# Replacements in a minibinder against a PLAT domain-containing protein

The target was a PLAT domain-containing protein from the mimosoid clade, possibly a single domain of it.

Target sequence: MQQNQCQYLVRVQTGDRSSAGTDSKISLKLFNTLSGESLTVKNLEDWGIMAPGHNYFERGNLDVFSRSSPCIDVCAMTVTSDNTGYKPGWFLDFVEVTISGSISKKISFPVNRWLDSKSGLTVTVDLCSWRGILNPALFSV

Starting binder: DELTPETRARLVAALKRYYPKVREVSSDQEFLDELQSYIEGAEAARSFAAFDRQLLNIIQLLVANAVSNPRLRRVVTRLFAEVLRIVDQNQ

Computed backbone of the complex, before any changes:
């Protein structure tokens, strides 16, 4: 059933370094480049499940988001900052997606970079083919 | 190009050689069990499509676990280099 609902749990690790946090609006696209299916979250905080009053995307945070949505075999993501607010720069360590339902999957997207006007406001991590992943650029630390 | 049965066997052999090296640098038993299960699935695969799916699962799992573990990252980098060499020799 292509329209079966899955539970998505998204964990986002902001880096533990100076000025890493952001007040910008963060969007997330989860997709599969082979199937063309995608799911877009225009403001990721709409999925937030942390305690009331929680400040999302602050330095060192592991923020958790959850929503029921149609099942997609996610292997790629795009994260975008809108570069707004008091502290718009953001150092993102990784995004982890757990999908439960007719698709059962856990996938982690390493980022390890700034999202800001200087470094770029959009990052895409495409893990849909192993040939692309083997490029050591993903591990250039 | 599709990986030949010979290349798939060489890849499985490499993955099996690296598994103990991964165990030396990770204490995450859930990760190690999952990795072992995928390697066994790659060995048991009867088609290129089945092998390809297991190889993707293995590589994704290694990337995910290497993000926060520098010793594992070094081991994974060496493994990926060997996997590329084997793939380049595919006949």
């Amino acid at each position: 059933m292509q329209q079966n609902q899955c539970q998505y749990l998204v964990r986002v690790q902001t880096g533990d370094r100076s000025s890493a946090g952001t007040d910008s609006k963060i969007s997330l696209k989860l997709f599969n480049t082979l199937s063309g299916e995608s799911l877009t979250v225009k403001n990721l905080e709409d999925w937030g499940i942390m305690a009331p009053g929680h400040n999302y995307f602050e330095r060192g945070n592991l923020d958790v988001f959850s929503r029921s949505s149609p099942c997609i075999d996610v292997c790629a993501m795009t994260v975008t900052s809108d570069n707004t607010g008091y502290k718009p720069g953001w150092f993102l360590d990784f995004v982890e997606v757990t999908i439960s339902g007719s698709i059962s999957k856990k996938i982690s997207f390493p980022v390890n970079r700034w999202l800001d006007s200087k470094s770029g406001l959009t990052v895409t991590v495409d893990l849909c083919s192993w040939r692309g992943i083997l490029n050591p650029a993903l591990f250039s630390v | 190009d599709e990986l030949t049965p010979e290349t798939r066997a060489r890849l499985v052999a490499a993955l099996k050689r690296y598994y103990p090296k991964v165990r030396e640098v990770s204490s995450d038993q859930e990760f190690l069990d999952e990795l072992q299960s995928y390697i066994e699935g790659a060995e048991a695969a009867r088609s290129f499509a089945a092998f390809d799916r297991q190889l993707l699962n293995i590589i994704q799992l290694l990337v995910a676990n290497a993000v926060s573990n520098p010793r594992l990252r070094r081991v994974v980098t060496r493994l990926f280099a060997e996997v590329l060499r084997i793939v380049d020799q595919n006949q």

All structures and binding effects described here, however plausible, were predicted rather than measured.

## D52M and L84P

The first mutant combined D52M with L84P and was computed to be strongly unfavorable relative to the starting design, the initial incumbent. Binder D52, in helix 3, had hydrogen-bonded to target W130, while binder L84, in helix 4, had rested against target L134. The mutant could not be placed reliably on the target. Methionine lacks aspartate's carboxylate and proline tends to break helices, so either replacement could have been responsible.

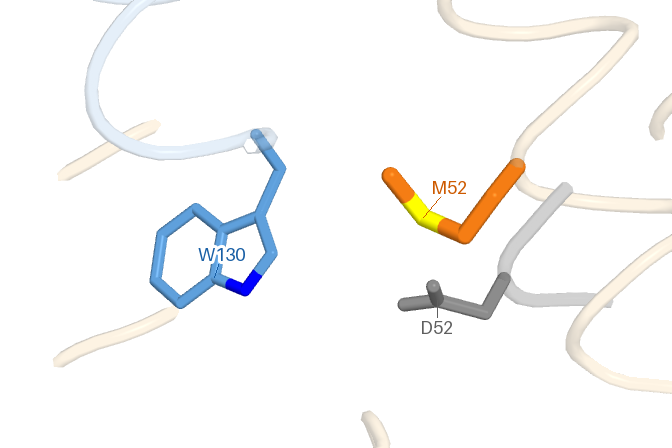
D52M beside target W130, with the old side chain in gray, the new one in orange and the target in blue. Throughout, dashed lines are the polar contacts of just the one model drawn; a bond that most other predictions lack is treated as absent in the text.

## Q60L and A64L

Introducing Q60L and A64L into helix 3 was computed to be highly unfavorable. Binder Q60 had formed a hydrogen bond to the backbone of target L127, and binder A64 had only grazed target S108. No dependable binding geometry emerged. A leucine side chain cannot make that hydrogen bond, which offered one explanation, although extra bulk at position 64 may also have mattered.

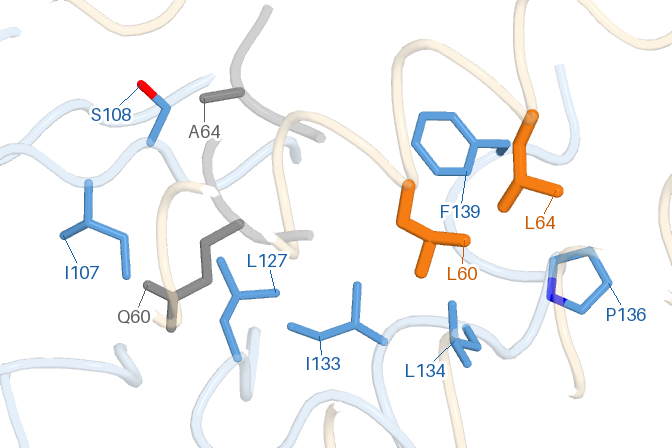
Q60L and A64L laid onto the earlier design's pose, with target residues including I107, S108 and L127.

## L56D

On its own, L56D was computed to be unfavorable by a wide margin. In the incumbent, this helix 3 leucine lay against target C128, S129 and W130. The mutant's placement was uncertain, but aspartate probably both removed nonpolar packing and put a charge where shedding water would be costly.

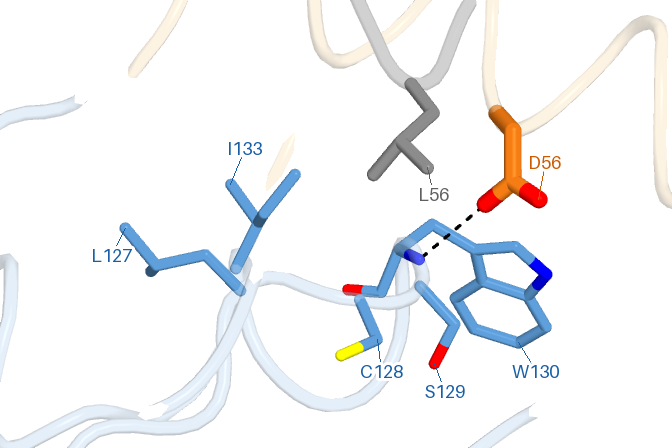
L56D with target L127, C128, S129, W130 and I133.

## D1N and V76A

The mutant carrying D1N and V76A was computed to be roughly neutral, and the incumbent stayed. At the binder's N-terminus, N1 kept the backbone hydrogen bond to target R131, consistent with an interaction indifferent to the side chain. In helix 4, shortening V76 to alanine left only a glancing contact with target F139, suggesting that the valine's packing had contributed little.

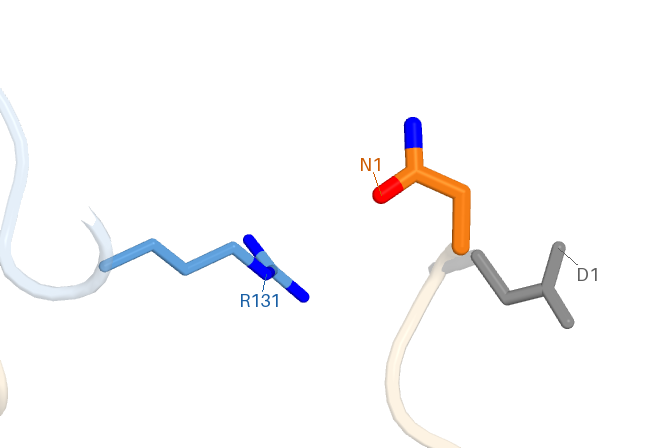
D1N next to target R131.

## L56R and Q60Y

Together, L56R and Q60Y were computed to be unfavorable. They altered both the leucine that had covered target C128, S129 and W130 and the glutamine that had bonded to the target's L127 backbone. Charged arginine and bulky tyrosine may have suited these sites poorly, but without a trustworthy model of the complex their new contacts remained unknown.

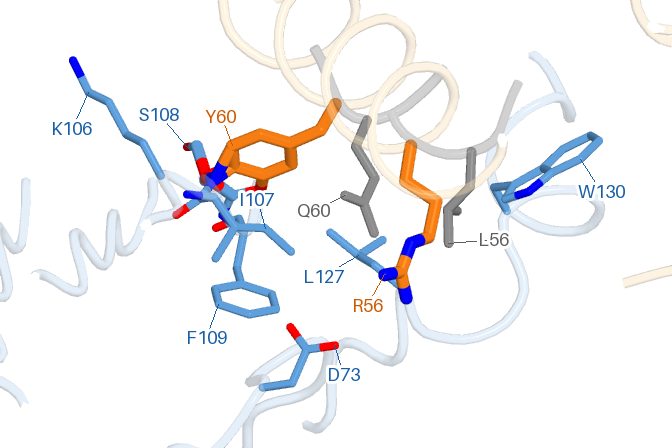
Q60Y and L56R among target residues including I107, L127 and W130.

## L3W and Q60M

Pairing L3W with Q60M was computed to be markedly unfavorable. Binder L3, in the N-terminal loop, had leaned on target W130, and the mutant had no well-defined docking arrangement. Tryptophan may have been too large there, while methionine lacked the amide that had bonded to target L127. Binder Q60 thus appeared worth keeping, though none of these mutants had replaced it alone.

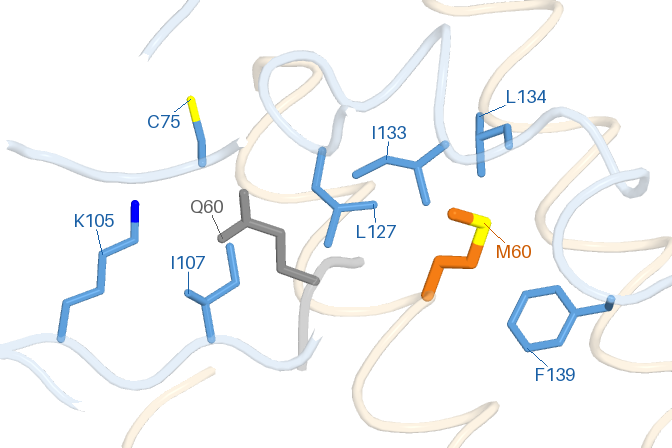
Q60M laid onto the earlier design's pose, with target residues including C75, I107 and L127.

## D52E and A64E

Two glutamate replacements in helix 3, D52E and A64E, were computed to be unfavorable. The binder's position on the target became uncertain. E52 preserved the negative charge, but its extra methylene could have misaligned the hydrogen bond to target W130. Alternatively, binder E64 may have brought unwelcome size and charge near target S108.

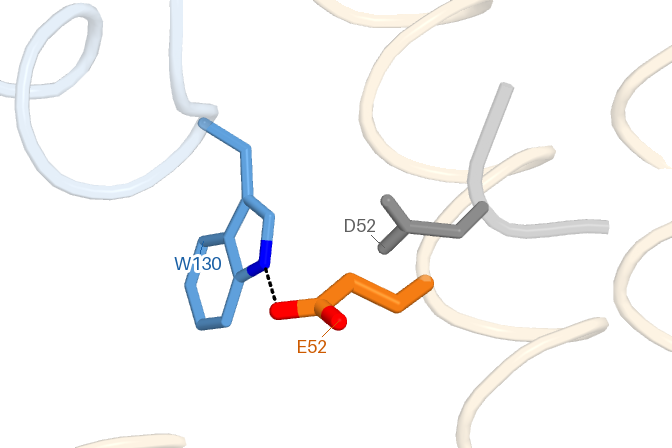
D52E alongside target W130.

## D52W

The single replacement D52W was computed to be strongly unfavorable. A large indole took the place of the carboxylate that had hydrogen-bonded to target W130, and no reliable complex was obtained. This isolated binder position 52 as sensitive. A preference for a short hydrogen-bond acceptor would fit this result as well as the methionine and glutamate mutants.

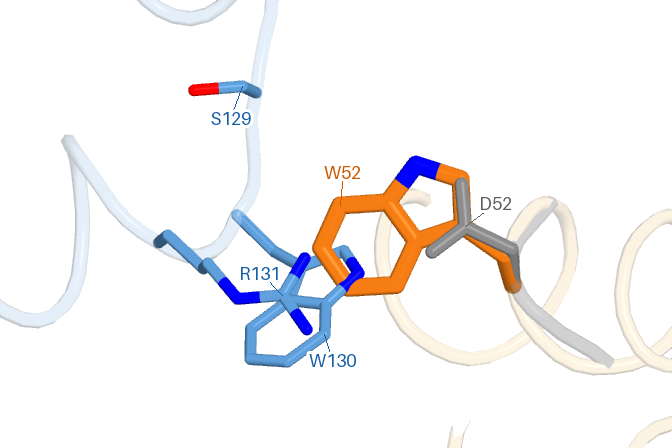
D52W laid onto the earlier design's pose, with target S129, W130 and R131.

## S68Y and V83M

Combining S68Y with V83M was computed to be strongly favorable, and this mutant became the incumbent. Binder S68, in helix 3, had made no consistent contact, whereas tyrosine reached target F94 and E96, packing against both and hydrogen-bonding to E96. In helix 4, M83 lay against target L134 as valine had. Binder D52 also gained packing with target W130.

An aromatic ring tipped with a hydroxyl is a natural match for neighboring phenylalanine and glutamate side chains. It plausibly helped by extending the interface, though its share could not be separated from that of M83.

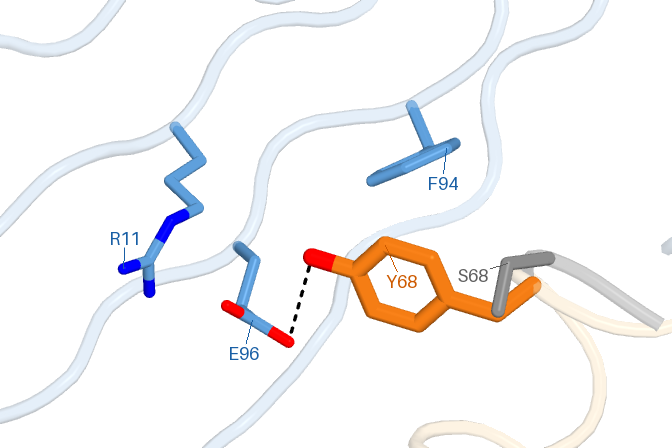
S68Y with target R11, F94 and E96, the old binder laid onto the new pose.

## A66R and L84E

Against the new incumbent, A66R with L84E was computed to be unfavorable. Binder A66 had sat against target F139, but arginine found no lasting partner. Binder position 84 exchanged packing with target L134 and P136 for contact with N135. Binder D52, V63 and V67 also lost packing with target W130, F139 and S108, respectively. The two charged side chains seemed to have loosened the fit well beyond their own sites.

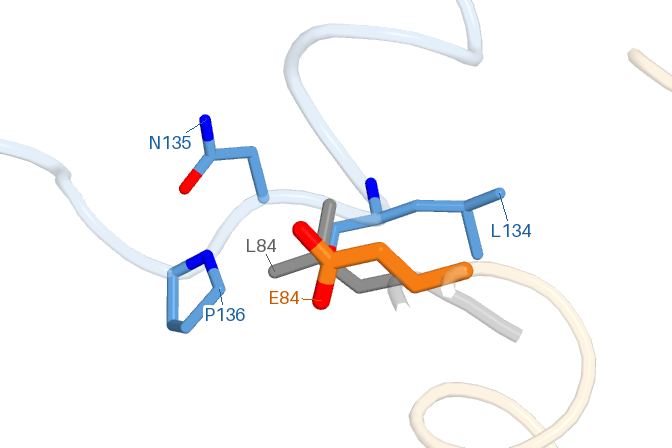
L84E near target L134, N135 and P136.

## Y68R and M83L

The Y68R and M83L mutant was computed to be unfavorable. Binder R68 still touched target F94 and formed a salt bridge with E96, but it also approached the positive charge of target R11. That repulsion may have offset the salt bridge. Binder L83 retained contact with target L134, although a subtler cost from its branched shape could not be excluded.

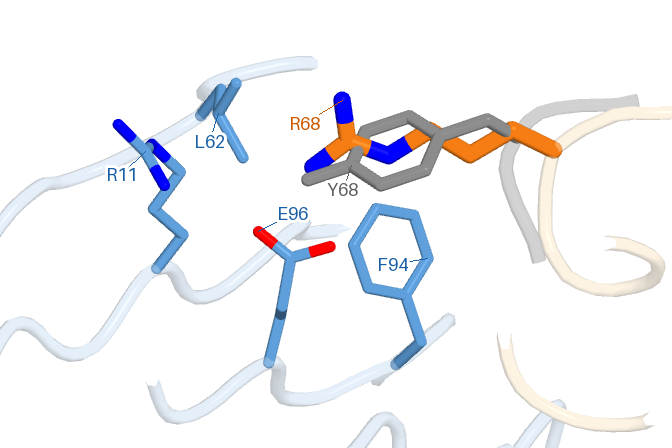
Y68R with target R11, L62, F94 and E96.

## V67L and Y68G

At adjacent positions in helix 3, V67L and Y68G were computed to be highly unfavorable. Binder V67 had contacted target F94, S108 and P110, while leucine kept only F94. Glycine gave up all of the tyrosine's interactions with target F94 and E96, and may have destabilized the helix as well. Farther away, binder D52 and L84 lost packing with target W130 and L134, respectively.

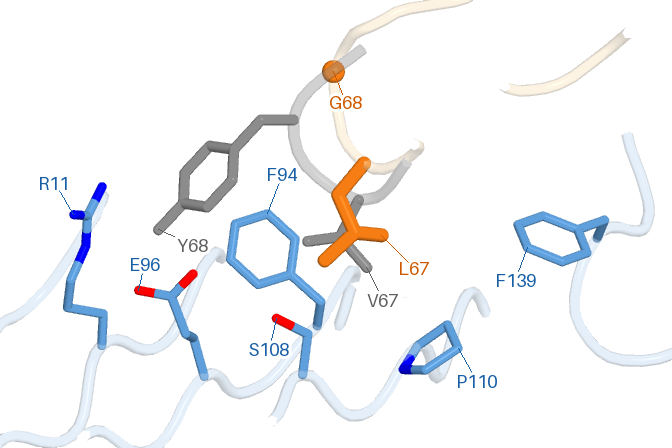
V67L and Y68G with target residues including F94, E96, S108 and P110.

## V63F

V63F, an enlargement within helix 3, was computed to be unfavorable. Phenylalanine kept the valine's contacts with target P110, L138 and F139 and added L127 and I133. However, binder V67 lost its packing with target F94 and S108, as did binder D52 with target W130. The ring probably acted as a wedge, gaining contacts for itself at the expense of the rest of the helix.

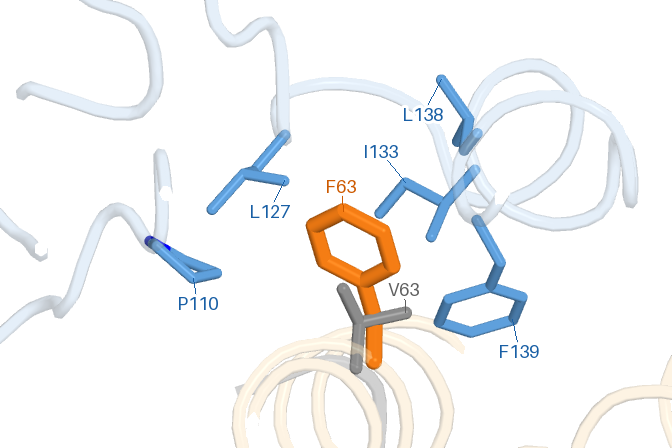
V63F with target P110, L127, I133, L138 and F139, the old binder laid onto the new pose.

## L55M and L84K

L55M and L84K were jointly computed to be favorable, and both were carried forward. Binder M55, in helix 3, stayed against target W130, whereas binder K84 only brushed target L134 and P136, where leucine had packed. Binder L3 gained contact with target R131, and binder L56 lost contact with target C128. These shifts did not clearly explain the gain. Flexible methionine may have fitted the indole better, or lysine may have suited a partly exposed site.

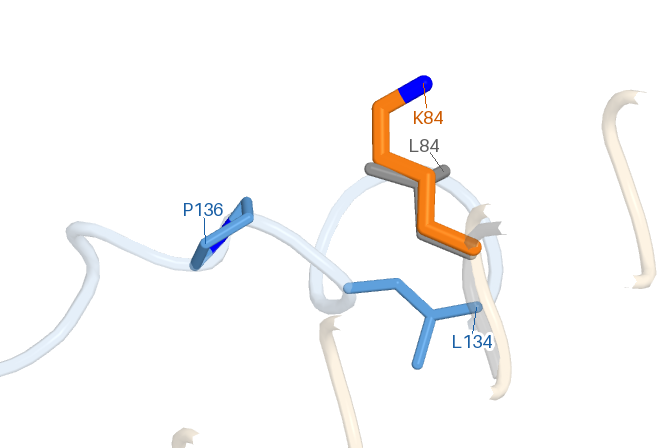
L84K beside target L134 and P136.

## A64Q

The effect of A64Q was computed to be about neutral, so it was not retained. Alanine had made marginal contact with target S108, and the longer glutamine reached target K106. Binder T77 and F80 also picked up contacts with target P136 and L138, respectively. The site apparently had room for a neutral polar side chain, but the added contacts brought no clear predicted benefit.

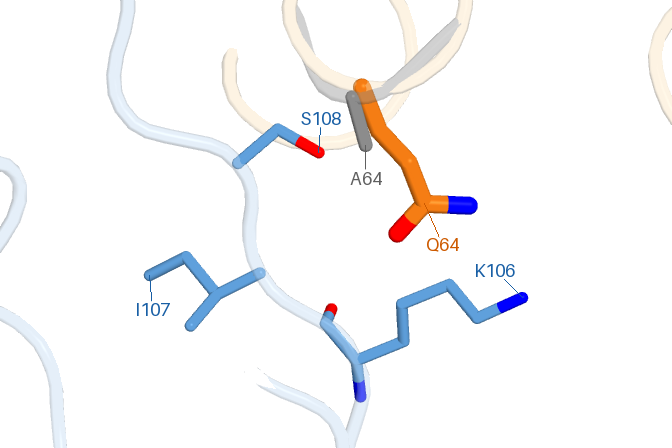
A64Q with target K106, I107 and S108.

## I59T

The helix 3 replacement I59T was computed to be favorable, making this mutant the incumbent. Threonine packed against target W130 and I133, as isoleucine had. Meanwhile, binder D52 regained packing with target W130, and binder K84 settled against target L134 and P136. A smaller side chain with the same β-branching may have let both helices seat more closely.

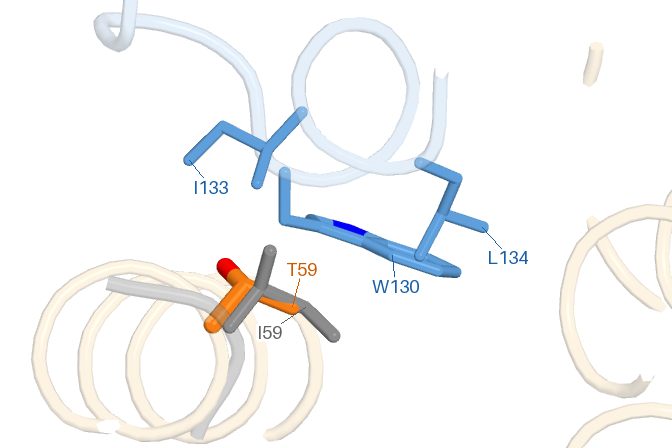
I59T with target W130, I133 and L134.

## D1Q and Y68Q

D1Q together with Y68Q was computed to be essentially neutral, leaving the incumbent in place. Binder Q1 preserved the backbone hydrogen bond to target R131. Binder Q68 still lay against target F94 but no longer engaged E96, and binder R73 lost its salt bridge to target D93. This suggested that covering F94 without adding a positive charge mattered more than those polar interactions.

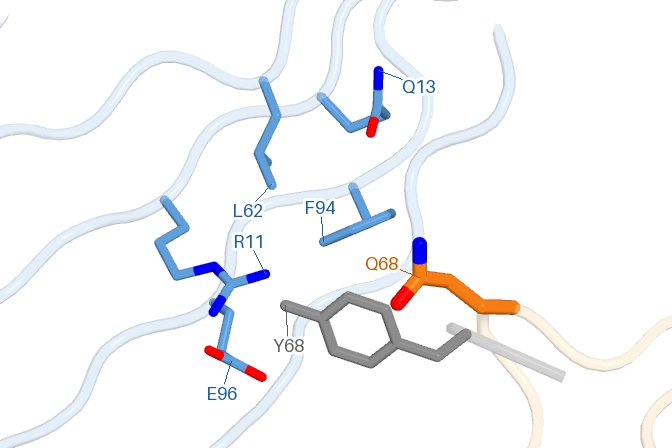
Y68Q with target residues including R11, F94 and E96.

## The final design

The best design overall was the I59T mutant, which also carried S68Y, V83M, L55M and L84K. It was computed to be far more favorable than the start, and its interface was predicted with confidence.

Final binder: DELTPETRARLVAALKRYYPKVREVSSDQEFLDELQSYIEGAEAARSFAAFDRQMLNITQLLVANAVYNPRLRRVVTRLFAEMKRIVDQNQ

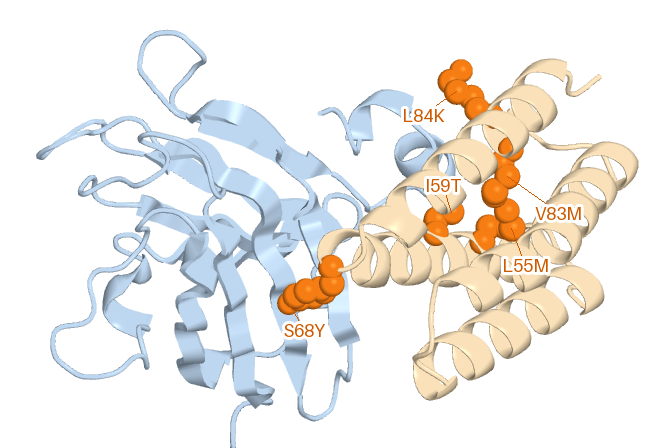
The whole final complex, with the target in pale blue, the binder in pale orange and side chains that differ from the start as orange spheres.

## What the predictions favored

The predictions favored a binder that surrounded target W130. Binder D52 supplied a short hydrogen-bond acceptor, L3, L11, M55, L56 and V87 supplied nonpolar surface, and compact T59 was preferred to isoleucine. Nearby, the amide of binder Q60 met the target's L127 backbone, while binder F80, M83 and K84 covered target L134 with aromatic or long aliphatic groups.

Around target P110 and F139, the preferred designs kept small nonpolar side chains at binder positions 63, 66 and 67. Binder position 68 appeared to need an uncharged side chain long enough to reach target F94, with tyrosine also bonding to E96. Binder positions 1 and 76 tolerated the replacements tried, and 64 accepted glutamine.

The clearest things to avoid in the binder were aspartate at 56 and large aromatic rings at 52 or 63. Paired replacements argued more tentatively against losing Q60, placing arginine near target R11, or putting proline or glycine in the contacting helices. Overall, the predictions favored side chains that let the whole interface fit together over those that merely touched more of the target.